This site poses a mixed chemical problem. The target, an anti-anti-sigma factor from Catenuloplanes, offers an exposed strand edge lined with charged side chains, next to a helix whose small nonpolar residues sit among aspartates. A binder has to reckon with backbone hydrogen bonds, charge and greasy surface all in one patch.

Target sequence: MEIEIRDRFDQHTIAGVADVLDGAQAIRPHRLVLDLAGCTTIDASAVDLLLATHRRVWHDGGRLILRRPSCRVHRLLALAHIADVIEVELAAEPAVAVSGRAGPDGETQ

Starting 91-residue minibinder: GPVFAEILEVIRDELELPRRPDSITIRLDRNGARITIRLRYDRRGEVADIEIIYDPAAAGEDRLEVFDNNVRVSLSPATRRRLERLFRRLA

All structures here are predicted, and each outcome comes from comparing computed interfaces rather than from a measurement. Mutations are always in the binder, and target residues are identified as such.

## Round 1: F4R

Phe4, in the binder's first helix, rests against target Asp19, Val20 and Gly23, with a backbone hydrogen bond to Asp19. F4R scores far below the starting design and is dropped. The model cannot place the mutant reliably, which suggests that a flexible, charged side chain is a poor substitute for a ring on this largely nonpolar patch.

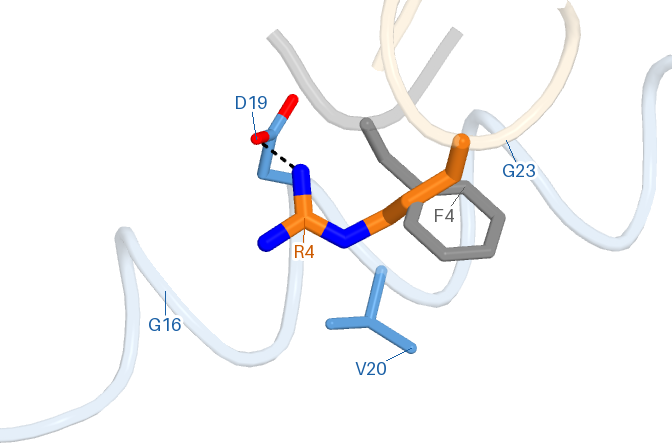
F4R, with the old side chain in gray, the new one in orange, and target Gly16, Asp19, Val20 and Gly23 in blue. Only one of the repeated predictions is pictured each time, with dashes for its possible hydrogen bonds; the text follows the consensus of the predictions, so the two can differ.

## Round 2: R30N

Arg30, in the loop after the binder's first strand, lies against target Arg8, Thr13 and Val17 and hydrogen-bonds to Thr13's backbone. R30N is predicted to bind more tightly and becomes the best design so far. Asn30 keeps the backbone bonds to target Arg6 and Asp7, still touches Thr13, and gains a hydrogen bond to Arg8's backbone. A compact, neutral group may suit a spot so close to target arginines.

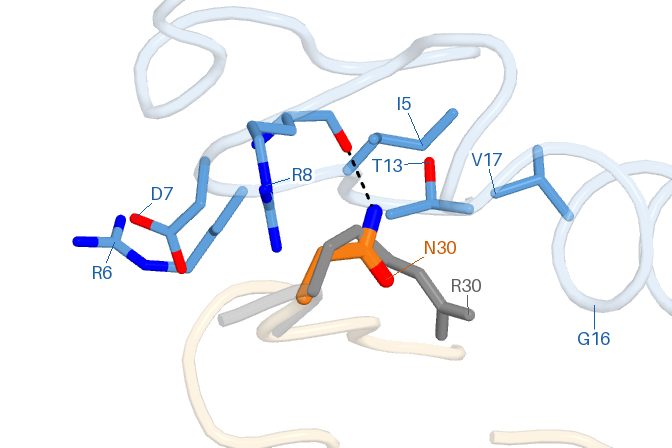
R30N beside target Arg6, Asp7, Arg8, Thr13 and Val17.

## Round 3: N31G

The next loop residue, Asn31, touches target Asp7 and bonds to it through the backbone. The calculation strongly disfavors N31G, so Asn31 stays. Gly31 only grazes the target, and binder Asn30 loses its hold on target Arg8 and Thr13. Glycine's flexibility may unsettle the loop in this design.

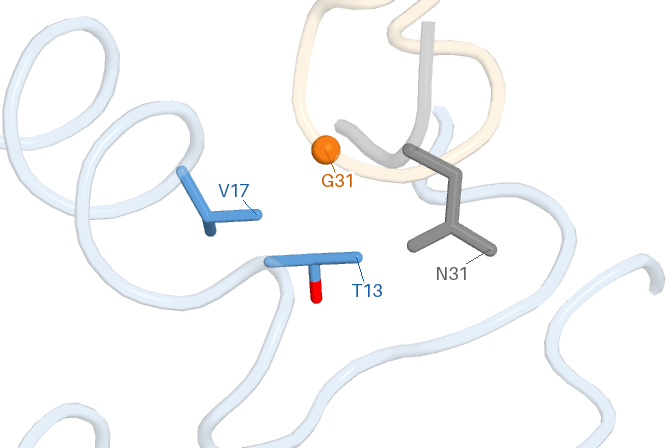
N31G near target Thr13 and Val17, with the old binder laid onto the new pose.

## Round 4: A5L, I26V, D29N

Ala5, in the first helix, has no lasting contact. On the strand, Ile26 pairs with the backbone of target Glu2 and Glu4 and touches Ile3, while Asp29 forms a salt bridge with target Arg6 but sits near the like-charged Asp7.

The combination outperforms the best design so far in silico, and all three mutations are carried forward. Leu5 reaches target Gly23 and Ile27, Val26 keeps the pairing and touches Val20, and Asn29 hydrogen-bonds to Arg6 without repelling Asp7. Added nonpolar contact and charge relief could both help, but their shares cannot be separated.

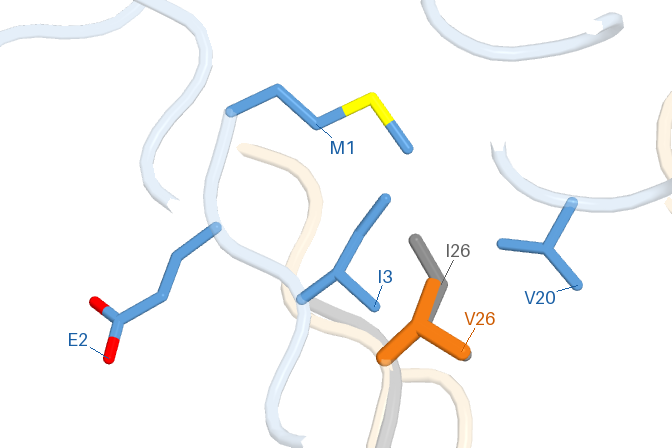
I26V among target Met1, Glu2, Ile3 and Val20.

## Round 5: T25I

Thr25, on the strand, only brushes target Glu2. T25I scores about level with the best design so far and is not kept. Ile25 does settle against Glu2, but nonpolar contact with a charged residue probably offers little.

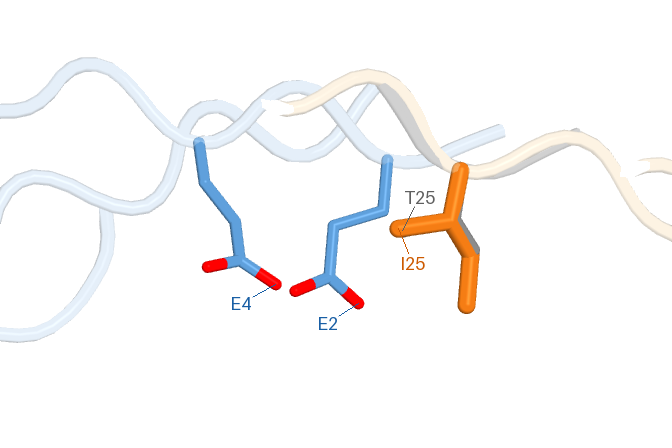
T25I opposite target Glu2 and Glu4.

## Round 6: V3I, T25I, N31G

Val3, in the first helix, touches target Asp19 and bonds to it through the backbone. Thr25 skims target Glu2, and Asn31 meets Asp7. The calculation shows no clear preference, and nothing is adopted. Ile3 retains valine's contacts, Ile25 leans on Glu2, and Gly31 keeps the backbone bond to Asp7. The cost of glycine in round 3 therefore seems to depend on the surrounding sequence.

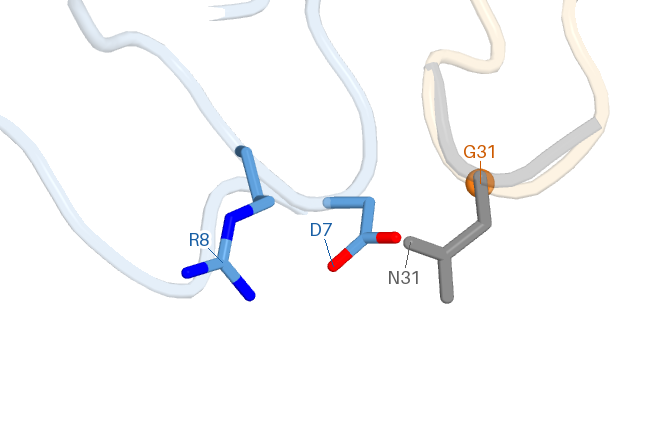
N31G next to target Asp7 and Arg8.

## Round 7: P2E, F4L, L28M

Pro2 lies against target Asp22 and Gly23, Phe4 now covers Met1, Val20 and Gly23, and Leu28 reaches from the strand to Val17 and Val20. Predicted binding is weaker, so the set is discarded. Glu2 trades proline's contacts for a backbone bond to target Asp19, Leu4 misses Met1, and Met28 adds Gly16. Thinner packing near the binder's N-terminus is a plausible cause, though no mutation is isolated.

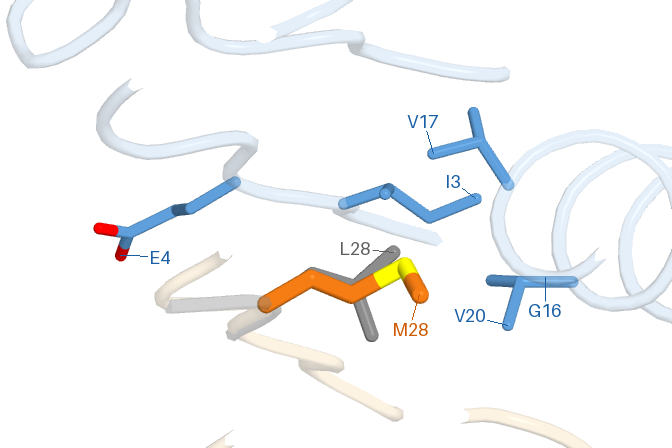
L28M facing target Gly16, Val17 and Val20.

## Round 8: V3I

Here Val3, which sits against target Asp19, changes alone. V3I is neither favored nor disfavored, and valine remains. Ile3 makes the same contacts, so the extra carbon apparently finds nothing useful to cover.

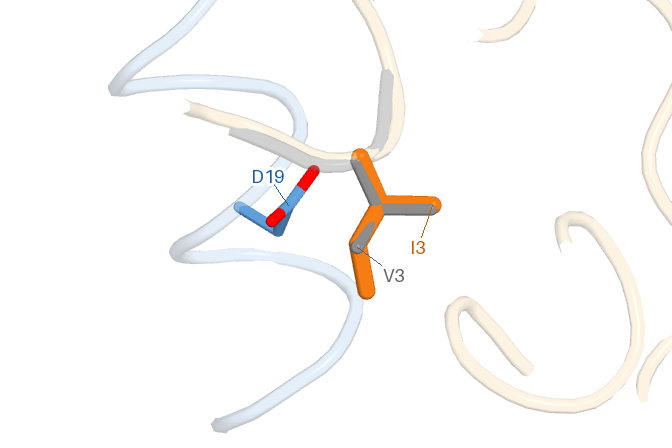
V3I beside target Asp19.

## Round 9: P2E, L5F, R27H

Pro2 touches target Asp22 and Gly23, and Leu5 touches Gly23 and Ile27. On the strand, Arg27 lies along target Glu4 and Arg6, forming a salt bridge with Glu4. This variant underperforms badly in silico and is set aside. Binder Glu2 again bonds to target Asp19 through the backbone, Phe5 finds no stable contact, and His27 touches Glu4 without the salt bridge. Any of the lost interactions could matter.

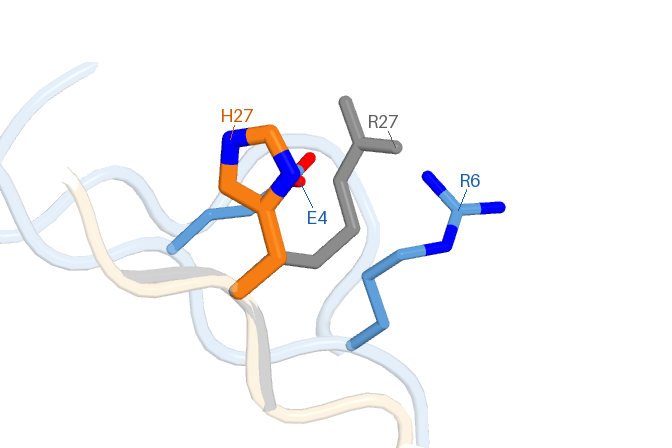
R27H across from target Glu4 and Arg6.

## Round 10: T25Q, R27A, L28Y

All three sit on the strand. Thr25 grazes target Glu2, Arg27 pairs its charge with Glu4, and Leu28 touches Val17 and Val20 while its backbone bonds to Glu4 and Arg6. The result falls far below the best design so far and is not kept.

Gln25 stays marginal, and Ala27 cannot form the salt bridge. Tyr28 hydrogen-bonds to target Gly16, but the strand's backbone bonds at positions 28 and 30 disappear. The bulky ring may be prying the strands apart.

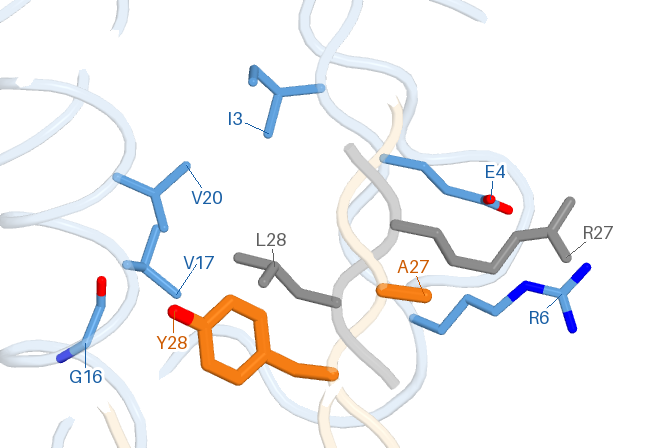
L28Y and R27A with target Glu4, Arg6, Gly16, Val17 and Val20.

## Round 11: L5A, S23D, N30R

Leu5 covers target Gly23 and Ile27, Ser23 on the strand has no regular partner, and Asn30 engages target Arg6, Arg8 and Thr13. The mutant is predicted to bind much more weakly and is dropped. The binder shifts, leaving Ala5 and Arg30 scarcely in contact, while Asp23 forms a salt bridge with target Arg31. Undoing two previously adopted mutations probably outweighs that new pair.

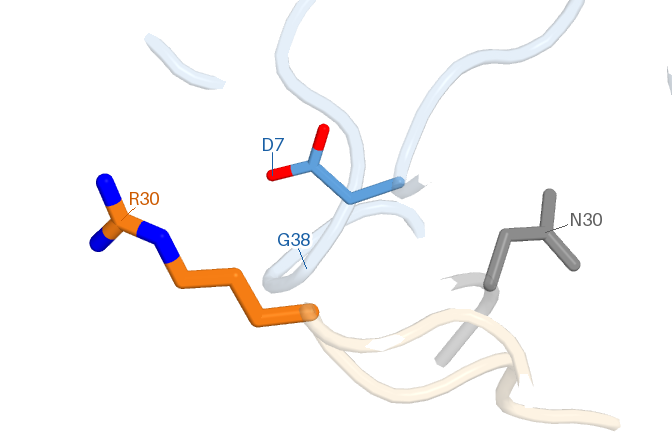
N30R with target Asp7 and Gly38, the old binder laid onto the new pose.

## Round 12: V3I, L8I, L90N

Val3 contacts target Asp19, and Leu8, in the same helix, just reaches Ile27. Leu90, in the binder's second helix, lies over target Gly16, Asp19 and Val20. The calculation disfavors this set, so it is not carried on. Ile3 keeps only its backbone bond, Ile8 makes no steady contact, and Asn90 touches only Asp19. Since V3I alone is neutral, the lost nonpolar cover at position 90 is a reasonable suspect.

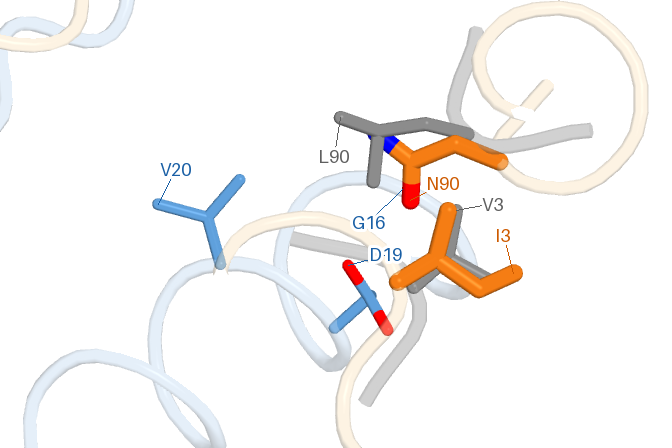
L90N and V3I around target Gly16, Asp19 and Val20.

## Round 13: S23D, V26I, N30R

Ser23 is free of the target, Val26 pairs with target Glu2 and Glu4 and touches Val20, and Asn30 holds the Arg6 to Thr13 stretch. In silico the variant underperforms by a wide margin, and it is discarded. Asp23 finds no partner, Ile26 loses Glu4 and Val20 while touching Met1, and Arg30 hardly makes contact. The strand appears to peel away at its loop end.

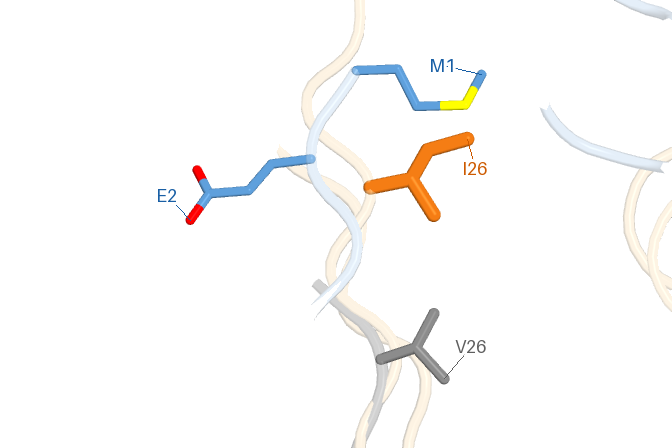
V26I by target Met1 and Glu2, with the old binder laid onto the new pose.

## Round 14: R20Q, T25I, N30Q

Loop residue Arg20 skims target Ile27, Thr25 skims Glu2, and Asn30 bonds to the backbone of Arg6 and Arg8. Predicted binding is essentially unchanged, so the best design so far stands. Gln20 and Ile25 make little or no contact. Gln30 keeps the target Arg6 bond and touches Asp7 and Thr13, suggesting that another neutral amide can serve here.

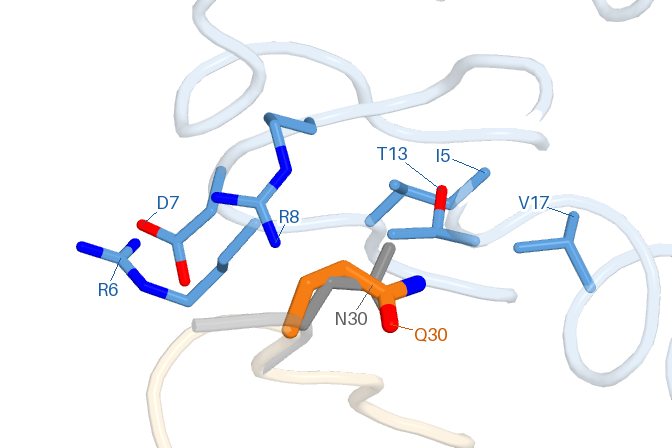
N30Q among target Arg6, Asp7, Arg8 and Thr13.

## Round 15: V3L

Val3 meets target Asp19 through both packing and a backbone bond. V3L scores much the same and is not adopted. Leu3 preserves both interactions, as expected if the exact side-chain shape matters little here.

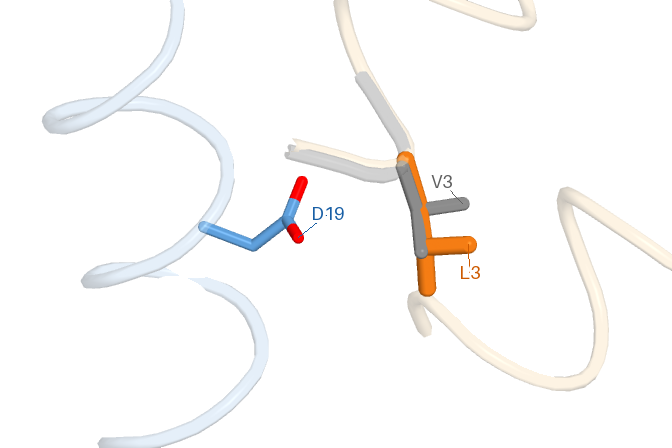
V3L alongside target Asp19.

## Round 16: L5A, R27Y, N30R

Leu5 rests on target Gly23 and Ile27, Arg27 bridges to Glu4, and Asn30 bonds to Arg8's backbone. These mutations are heavily disfavored, and none is kept. Ala5 loses contact, and Tyr27 touches target Glu4 without pairing charges. Arg30 regains its starting contacts, so its detachment cannot explain this drop, and the losses at positions 5 and 27 may contribute.

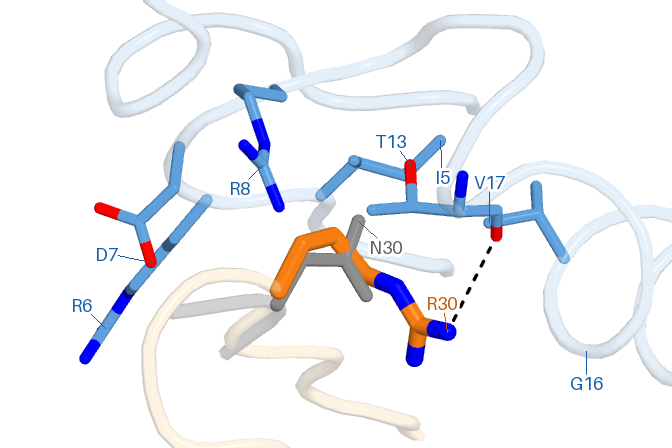
N30R amid target Arg6, Asp7, Arg8, Thr13 and Val17.

## Round 17: P21A, T25S, L90D

Pro21, in a loop, makes no stable contact, Thr25 brushes target Glu2, and Leu90 covers Gly16, Asp19 and Val20. Much weaker binding is predicted, and the variant is dropped. Ala21 and Ser25 stay clear of the target, Asp90 lands near the like-charged Asp19, and the pose moves. Repulsion in place of nonpolar packing is the likeliest explanation.

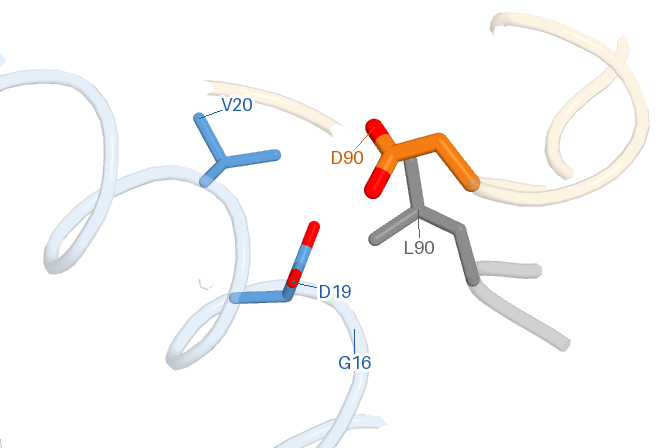
L90D near target Gly16, Asp19 and Val20.

## Round 18: S23D

Ser23, which has no consistent target contact, now changes alone. S23D leaves the computed ranking about where it was, and serine stays. Asp23 only grazes target Met1, so it is unlikely to have driven the drops in rounds 11 and 13 by itself.

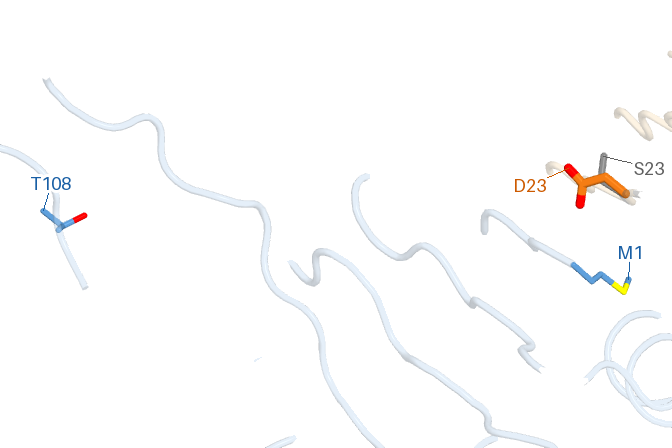
S23D with target Met1 and Thr108.

## Round 19: F4Y, L5F, N30T

Phe4 covers target Met1, Val20 and Gly23, Leu5 covers Gly23 and Ile27, and Asn30 engages Arg6, Arg8 and Thr13. The trio scores far below the best design so far and is not kept. Tyr4 and Thr30 retain the old contacts, Phe5 keeps only target Ile27, and binder Asn29 loses its hydrogen bond to Arg6. These modest changes do not readily explain so large a drop.

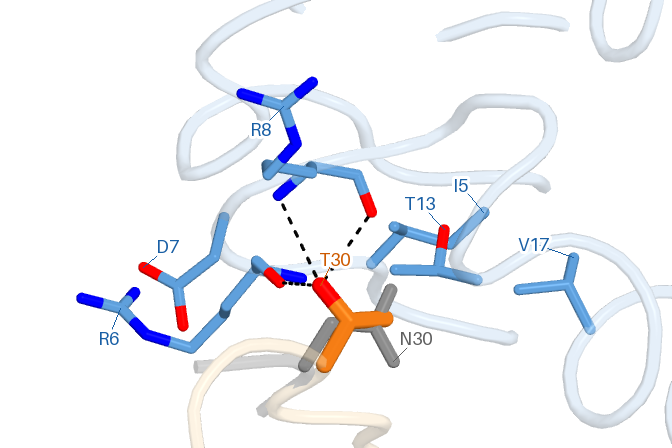
N30T beside target Arg6, Asp7, Arg8 and Thr13.

## What the predictions favor

The best design overall comes from round 4 and carries A5L, I26V, D29N and R30N. It scores far above the start, with a confidently predicted interface.

Final sequence: GPVFLEILEVIRDELELPRRPDSITVRLNNNGARITIRLRYDRRGEVADIEIIYDPAAAGEDRLEVFDNNVRVSLSPATRRRLERLFRRLA

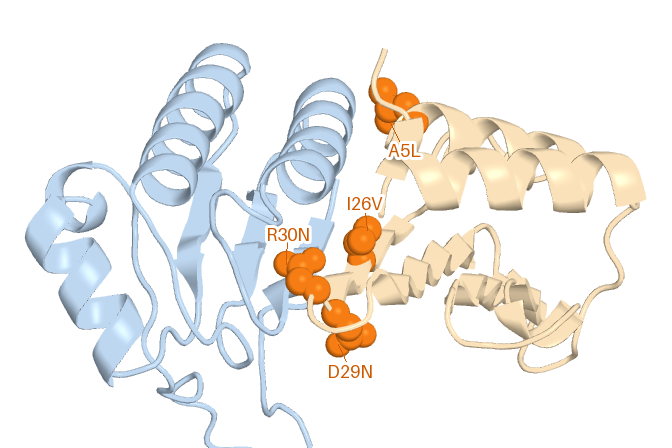
The final complex, with the target pale blue, the binder pale orange, and side chains that differ from the start as orange spheres.

The predictions favor a binder strand that pairs with the backbone of target Glu2, Glu4 and Arg6 through positions 24, 26, 28 and 30. Moderate aliphatic side chains, Val26 and Leu28, face target Val17 and Val20, while Arg27 complements target Glu4. Neutral amides suit the loop end, with Asn29 beside target Arg6 and asparagine or glutamine at position 30.

Against the target helix, the calculations favor nonpolar cover from binder Pro2, Phe4, Leu5 and Leu90. Positions 3, 23 and 25 tolerate the single substitutions tried but gain nothing.

The clearest things to avoid are arginine at position 4 or 30, and glycine at 31 is a context-dependent risk. Evidence from combined mutations alone also argues against a polar or acidic residue at 90, alanine or phenylalanine at 5, tyrosine at 28, and giving up the salt bridge at 27.